# A minibinder against a DeoR-like sensor domain

The starting design is a 77-residue minibinder set against a Rhizobiaceae protein containing the C-terminal sensor domain of a DeoR-like transcriptional repressor.

Target: MAGLARSLINDDCVIFLDTGTTTLALARRLVGFKKLRLYTNSLRIAQAACEHFGVHVQMTPGSMRPVEQDLVGYDTISYIQQFHFDMVFMGAGAINADYGFMDYEEDEARIRQVLLKQTSHSVMLSDHSKFGKVGNVITAPFARVQTLVTDRRPPDTIARALEAEELEVIHG

Starting design: MKLSDEEEEKIMEEALEKAFKMLEKGYNLDIDVDKDGATVSVYPKNGSKKPVIYLKPENLKRIIKRILKKREKEKKS

Co-folded model of the target and the binder:
């Protein structure tokens, strides 16, 4: 999954990696760039990315969530809204054929909703465990996202919904 | 007189902790790593970057990791 997502990123890209375990795995694989500019709200992602030569890391302001080690809230959103990103990478809490991409926490969903407006190429990173689940907050319909990178082919009902919205699915 | 390696690392750790806390005050944080060193800077929305610390990249990784673990423990107690 992380290797497939890594392959989408070119030199001189400006990207945002949202907090999450799948995006953290991607951050650990950001090797071999001459120049990559990375924005994130996650201290864990910032720490992982700082191990790579050629990656310049920018952290958002915001309210620190102590267990997650990331920043959320109004200052985070206000900061993100000042930029356009070549690509945005985020995870989802659930992927549902009827509701689209969902999350369990409002703070996470709100940041992701804003990020989707700041890019022309949003990439969702989610493993198969998220298919068919129902979260608490609707983050985005499938039509708002360009690419899903996952580990397995989605179940038929979800696959048809993704195809109907022409969302590109990449799986290993 | 002179600080031990342990005392110097503690000073760097405290400076970086303060930089992370400035994120909650609306500052941005910038980390620039090259082959010879790493610079951590903070800056307000409309101001100039202010370097906080300069250190070797492997030291930055270790110090950030320690800070994240410490913050996690403090919030649990």
């Amino acid at each position: 999954m992380a290797g497939l997502a890594r392959s989408l990123i070119n030199d001189d890209c400006v990207i945002f990696l949202d907090t999450g375990t799948t995006t953290l795995a991607l951050a650990r694989r950001l090797v071999g760039f001459k120049k990559l500019r990375l924005y994130t709200n996650s201290l864990r992602i910032a720490q992982a990315a700082c191990e790579h030569f050629g990656v310049h890391v920018q952290m958002t302001p915001g309210s620190m969530r102590p267990v997650e080690q990331d920043l959320v809230g109004y200052d985070t959103i206000s900061y993100i809204q000042q930029f356009h990103f070549d690509m945005v990478f985020m995870g989802a809490g659930a992927i549902n054929a009827d509701y689209g991409f969902m999350d369990y926490e409002e703070d996470e969903a709100r940041i992701r909703q804003v990020l989707l407006k700041q890019t022309s190429h949003s990439v969702m990173l989610s493993d198969h465990s998220k298919f068919g689940k129902v979260g608490n907050v609707i983050t985005a319909p499938f039509a708002r996202v360009q690419t899903l990178v996952t580990d397995r082919r989605p179940p038929d009902t979800i696959a048809r919904a993704l195809e109907a919205e022409e969302l590109e699915v990449i799986h290993g | 007189m002179k600080l031990s390696d342990e005392e110097e690392e503690k000073i760097m750790e405290e400076a970086l902790e303060k930089a992370f806390k400035m994120l909650e005050k609306g500052y941005n944080l910038d980390i620039d790593v090259d082959k010879d060193g790493a610079t951590v800077s903070v800056y307000p929305k409309n101001g100039s970057k202010k370097p906080v610390i300069y250190l070797k990249p492997e030291n930055l990784k270790r110090i950030i990791k320690r800070i994240l673990k410490k913050r996690e423990k403090e919030k649990k107690s």

The binder's first strand pairs with a target strand, L29 and I31 making backbone hydrogen bonds to target M59 and V57. Its first helix rests on target L43, M59 and M64, and its second runs past target E51, Q47 and R44. All structures and outcomes here are computed, not measured.

Mutations always refer to the binder. Each mutant is built from, and compared with, the template, meaning the best design so far.

## The paired strand and its flanking helices

What does E24D+D32R+K35A do? E24 lies against target M64 and hydrogen-bonds to its backbone, strand residue D32 meets target H56, and loop residue K35 grazes target F53.

Prediction: The mutant ranks far worse and cannot be placed reliably. Aspartate may be too short to reach the target backbone, though the other mutations could contribute.

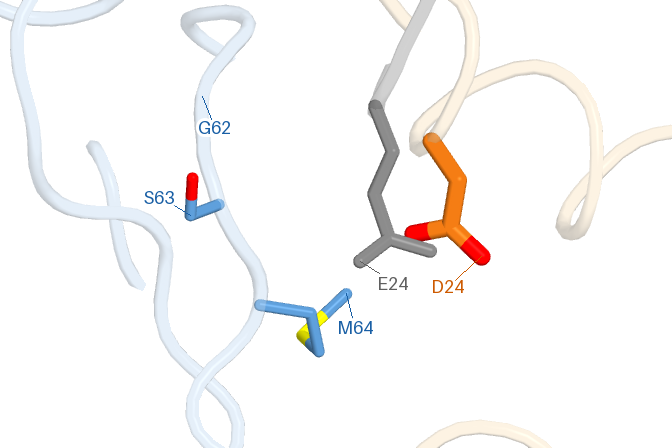
E24D overlaid on the template's pose near target G62, S63 and M64, with the old side chain gray, the new orange and target residues blue. These views use one predicted model apiece and draw its polar contacts as dashes; the text goes by what most predictions agree on, which may be fewer bonds.

What about E24S alone, replacing the glutamate that reaches target M64?

Prediction: This is a far poorer predicted binder, with an uncertain position. Serine probably lacks the length to supply glutamate's packing and hydrogen bond.

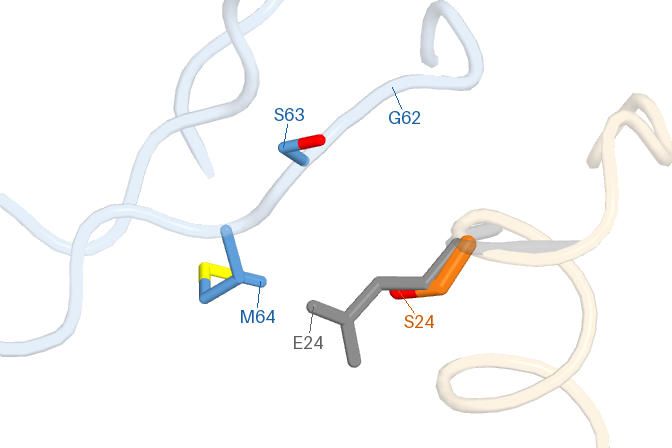
E24S beside target G62, S63 and M64.

How does I31L+K45Y+L68A fare? I31 pairs with target V57 and touches target C50, loop residue K45 brushes target Q82, and second-helix L68 nestles among target L43, R44 and Q69.

Prediction: It underperforms badly in silico, and no dependable binding mode emerges. Alanine may leave a gap where L68 sat, but that effect is not isolated.

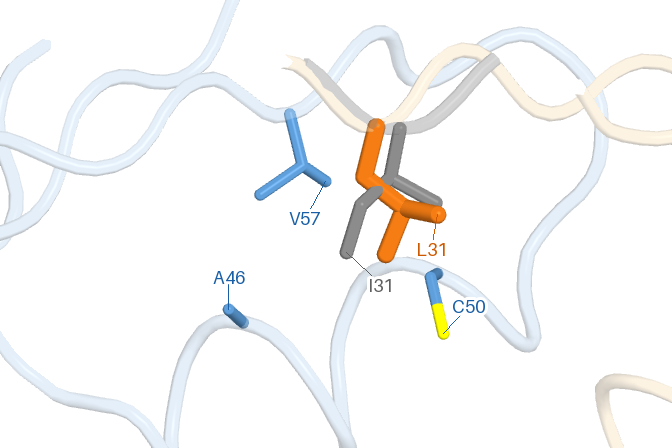
I31L with target A46, C50 and V57.

What follows from K61D, which reverses the charge of a second-helix lysine salt-bridged to target E51?

Prediction: A weaker binder is expected. Its placement is unclear, but trading attraction for repulsion beside target E51 is a likely cause.

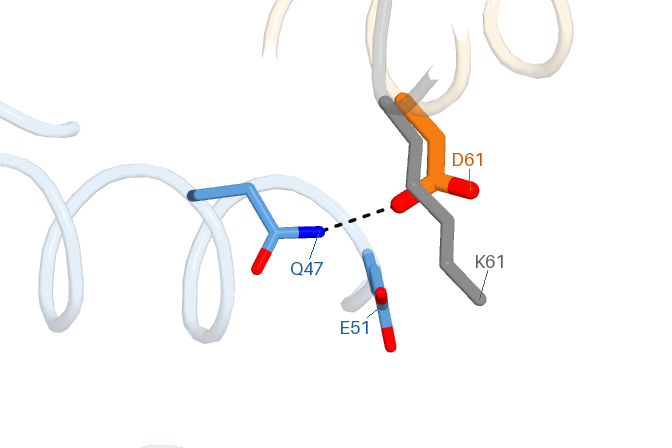
K61D near target Q47 and E51.

Where does F20K+N28L+D34S rank? First-helix F20 covers target L43, while on the strand N28 meets target Y79 and D34 skims target F53.

Prediction: It ranks worse, leaving no trustworthy contacts to inspect. A charged lysine may suit the hydrophobic target L43 poorly, although the strand mutations could also matter.

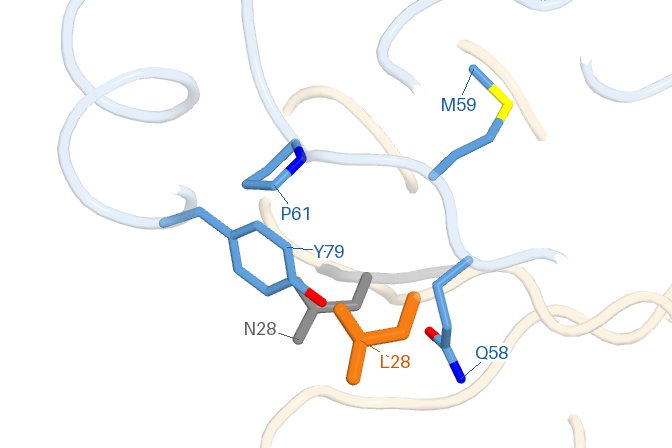
N28L with target Q58, M59, P61 and Y79.

What is the effect of L23V+K49I+E72T? First-helix L23 sits among target M59, P61 and L71, its backbone bonded to target G62. Loop residue K49 only brushes target H56, as second-helix E72 does target R44, P66 and Q69.

Prediction: The mutant is expected to bind much more weakly and finds no convincing pose. One possibility is that the shorter valine underfills leucine's hydrophobic niche.

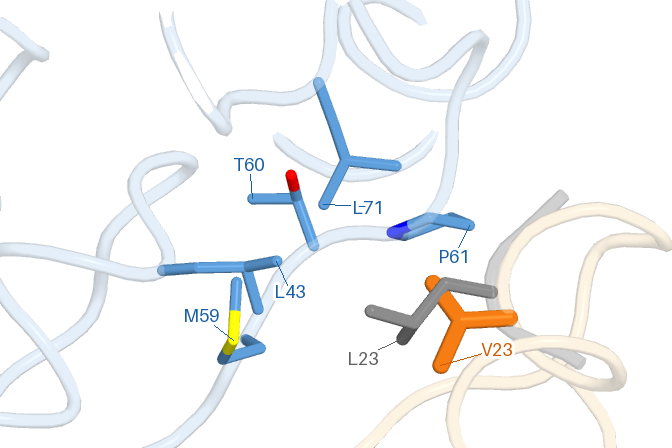
L23V overlaid on the template's pose, with target L43, M59, P61 and L71.

## The second helix along the target helix

What happens with I64M, where the binder's isoleucine leans on target Q47?

Prediction: It far outperforms the template in silico and takes its place. Binder M64 still meets target Q47, while F20, D30 and K35 gain packing against target M59, Q58 and F53, respectively. The flexible, unbranched methionine may let the whole binder settle more closely.

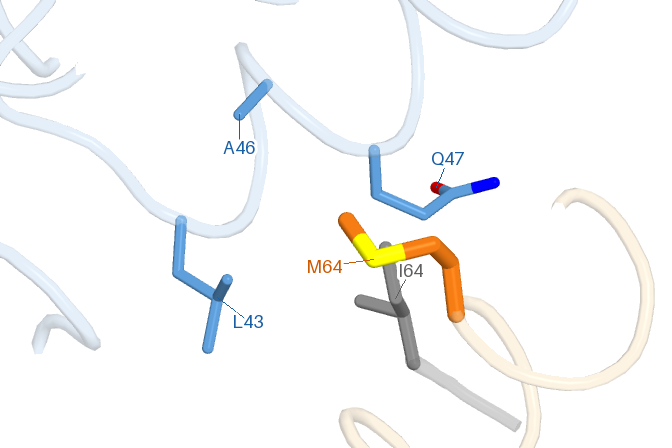
I64M beside target L43, A46 and Q47.

Does K61R matter, given that the lysine now rests against target E51?

Prediction: The ranking is about the same, so the template stays. Arginine keeps that contact and hydrogen-bonds to the backbone of target C50. Either positive side chain seems to suit this acidic neighborhood.

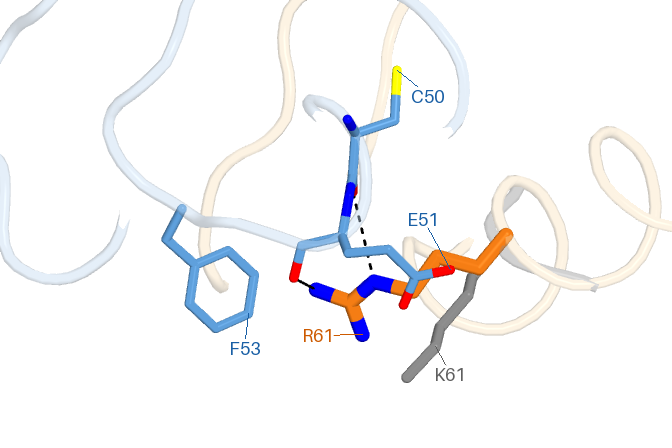
K61R with target C50, E51 and F53.

## The hydrophobic patches and nearby loops

How does L29F+L60K+E72D compare? L29 pairs with and leans on target M59. In the second helix, L60 touches target C50 and E72 now forms a salt bridge with target R44.

Prediction: It ranks far worse, with no reliable arrangement on the target. Crowding by phenylalanine, a buried lysine charge or the shorter acid could each be responsible.

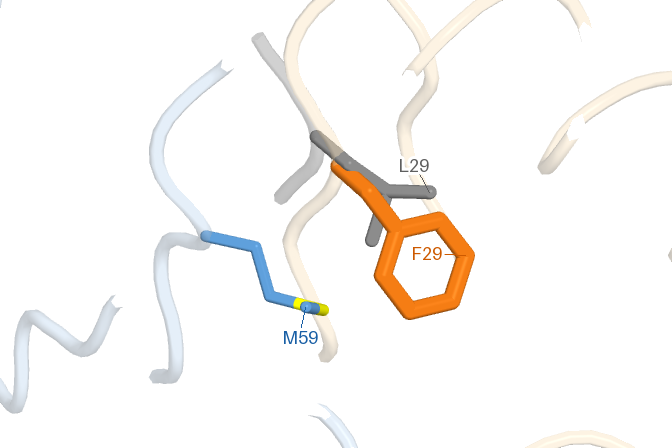
L29F overlaid on the template's pose beside target M59.

What comes of F20K+I31V+K49W? F20 spans target L43 and M59, I31 meets target C50 and V57, and K49 grazes target H56 and Q58.

Prediction: A much weaker binder is expected, and its position is unresolved. Both mutants containing F20K lose ground, suggesting a need for hydrophobic cover there, though neither tests it alone.

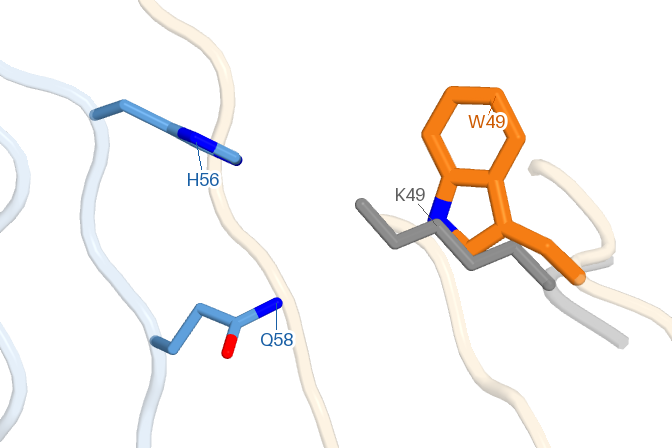
K49W overlaid on the template's pose near target H56 and Q58.

What does L29I change, where leucine contacts target M59 through both packing and a backbone hydrogen bond?

Prediction: It performs about level with the template in silico and is not kept. The hydrogen bond survives without the packing, so backbone pairing may be this position's main contribution.

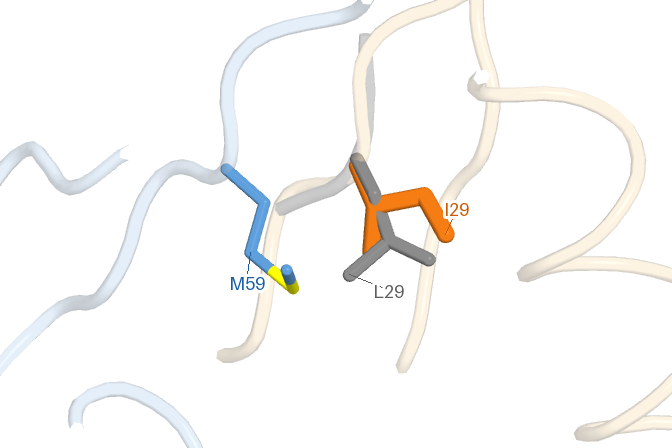
L29I beside target M59.

And K45P, which replaces a loop lysine now hydrogen-bonded to target S78?

Prediction: The rank hardly moves, and the template is retained. Proline makes no lasting target contact, while F20, L23 and D30 lose packing against target M59, P61 and Q58, respectively. The contacts do not explain why these losses are tolerated.

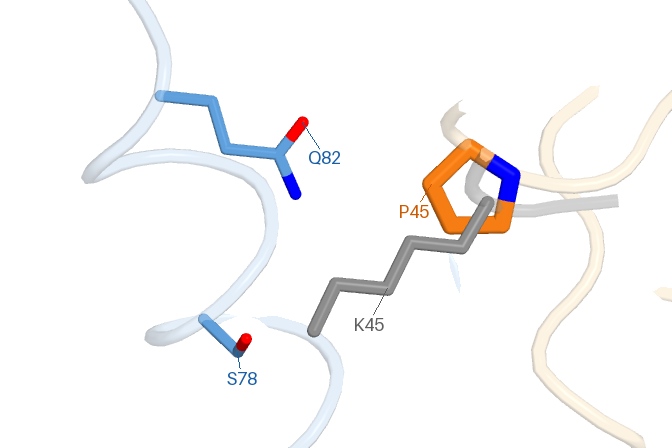
K45P near target S78 and Q82.

How does F20Y+E24H+L29T perform? F20 lies on target L43 and M59, E24 bonds to the backbone of target M64, and L29 pairs with target M59.

Prediction: It underperforms by a wide margin in silico and cannot be positioned with confidence. Losing the glutamate is a plausible cause, given E24S, but new hydroxyls near hydrophobic target residues may also cost something.

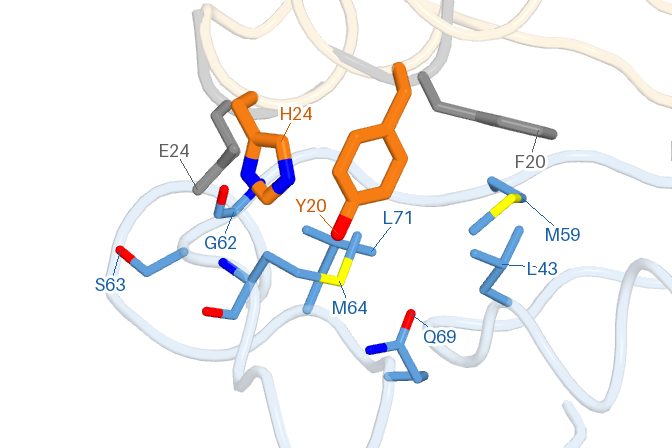
E24H and F20Y overlaid on the template's pose, with target L43, M59, M64 and L71.

## The second helix and the interface rim

What does M64S do to the binder, whose methionine rests on target Q47?

Prediction: The result is a far poorer predicted binder. Serine hydrogen-bonds to target Q47 and D30 to target Q58, but F20 leaves target M59, and R71 loses its hydrogen bond and packing with target Q69. Flexible nonpolar bulk appears more useful here than a small polar group.

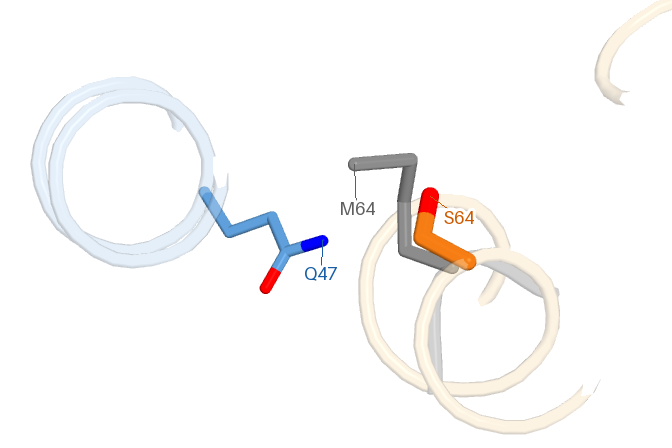
Binder mutation M64S beside target Q47, with the old binder overlaid on the new pose.

What happens when N28A+K45P+K61R are combined? N28 touches target Y79, K45 hydrogen-bonds to target S78, and K61 lies against target E51.

Prediction: This mutant ranks better and becomes the template. A28 still touches target Y79, P45 has no steady partner, and R61 adds a salt bridge to target E51. D30, V33 and K35 lose packing against target Q58, C50 and F53, respectively. Since K45P and K61R are each neutral alone, the gain may come from the smaller alanine or from the combination.

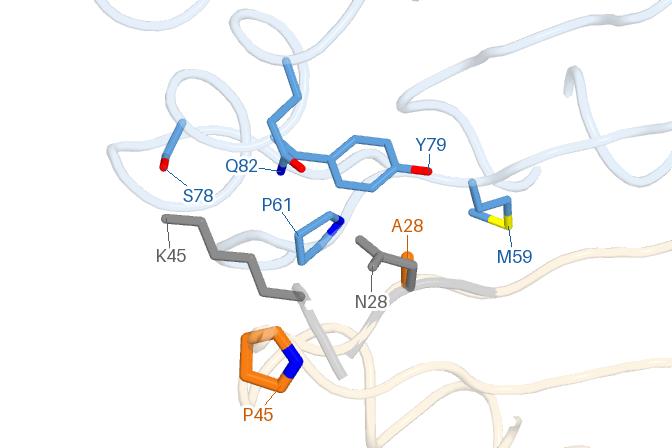
N28A and K45P with target M59, P61, S78, Y79 and Q82.

Where does L29I+D34E+K75A land? L29 pairs with target M59 and D34 skims target F53. Second-helix K75 touches target P66 and V67, hydrogen-bonds to the latter's backbone, and sits near the positive target R44.

Prediction: It is expected to be a stronger binder and is carried forward. I29 and E34 keep their predecessors' contacts, A75 retains only target P66, and V33 and K35 regain target C50 and F53. Removing lysine may relieve repulsion from target R44, though no mutant isolates this.

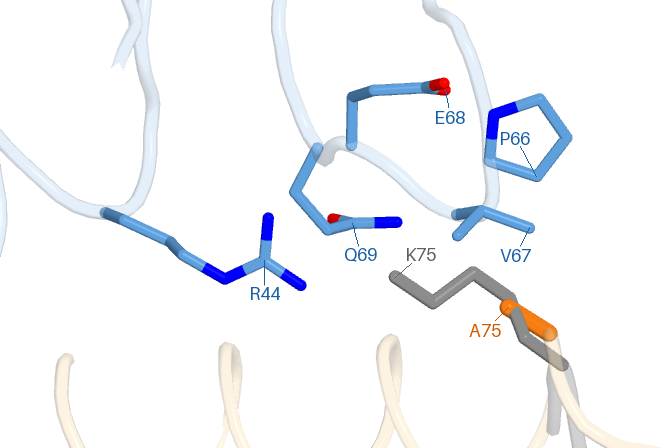
K75A near target R44, P66 and V67.

What is the effect of E8M+K35E+N59A? K35 rests on target F53, whereas first-helix E8 and loop residue N59 make no consistent target contact.

Prediction: It is a comparable predicted binder, so the template stands. E35 still meets target F53, binder P57 joins it there, and R61 gains a hydrogen bond to the backbone of target C50. Packing against that ring may depend little on the charge at binder position 35.

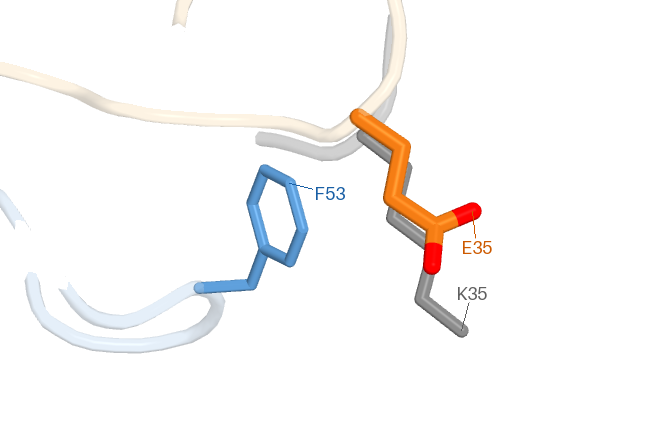
K35E beside target F53.

## The whole interface

The best design carries N28A+L29I+D34E+K45P+K61R+I64M+K75A. It ranks far better than the start, and its interface is predicted with confidence.

Final design: MKLSDEEEEKIMEEALEKAFKMLEKGYAIDIDVEKDGATVSVYPPNGSKKPVIYLKPENLRRIMKRILKKREKEAKS

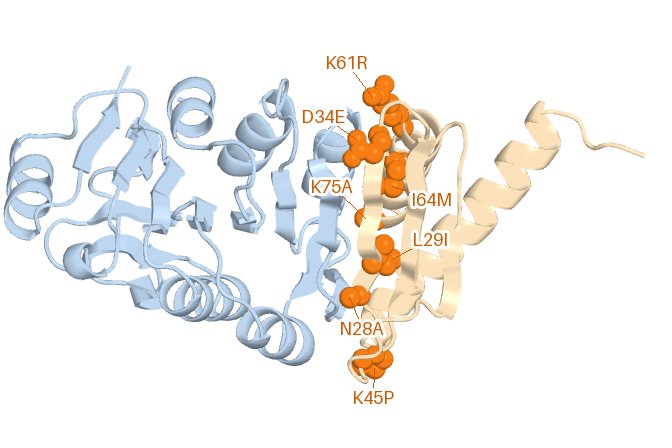
The final complex, with the target pale blue, the binder pale orange and side chains that differ from the start as orange spheres.

The predictions favor a binder strand that pairs with target M59 and V57 through positions 29 and 31, with leucine or isoleucine at 29 and the nonpolar I31 and V33 over target C50. In the first helix they favor hydrophobic F20 and L23 around target L43, M59 and L71, and a glutamate at 24 to reach the backbone of target M64.

In the second helix, the clearest preference is methionine at 64 against target Q47, along with a positive residue at 61 beside target E51. The favored design also keeps L68 against target L43 and E72 paired with target R44. Alanines at binder positions 28 and 75 are supported only in combination, while loop positions 35 and 45 tolerate some change.

The predictions argue most directly against serine at binder position 24 or 64 and aspartate at 61. More tentatively, they discourage shrinking binder L23, I31 or L68, or putting a charge in place of F20 or L60.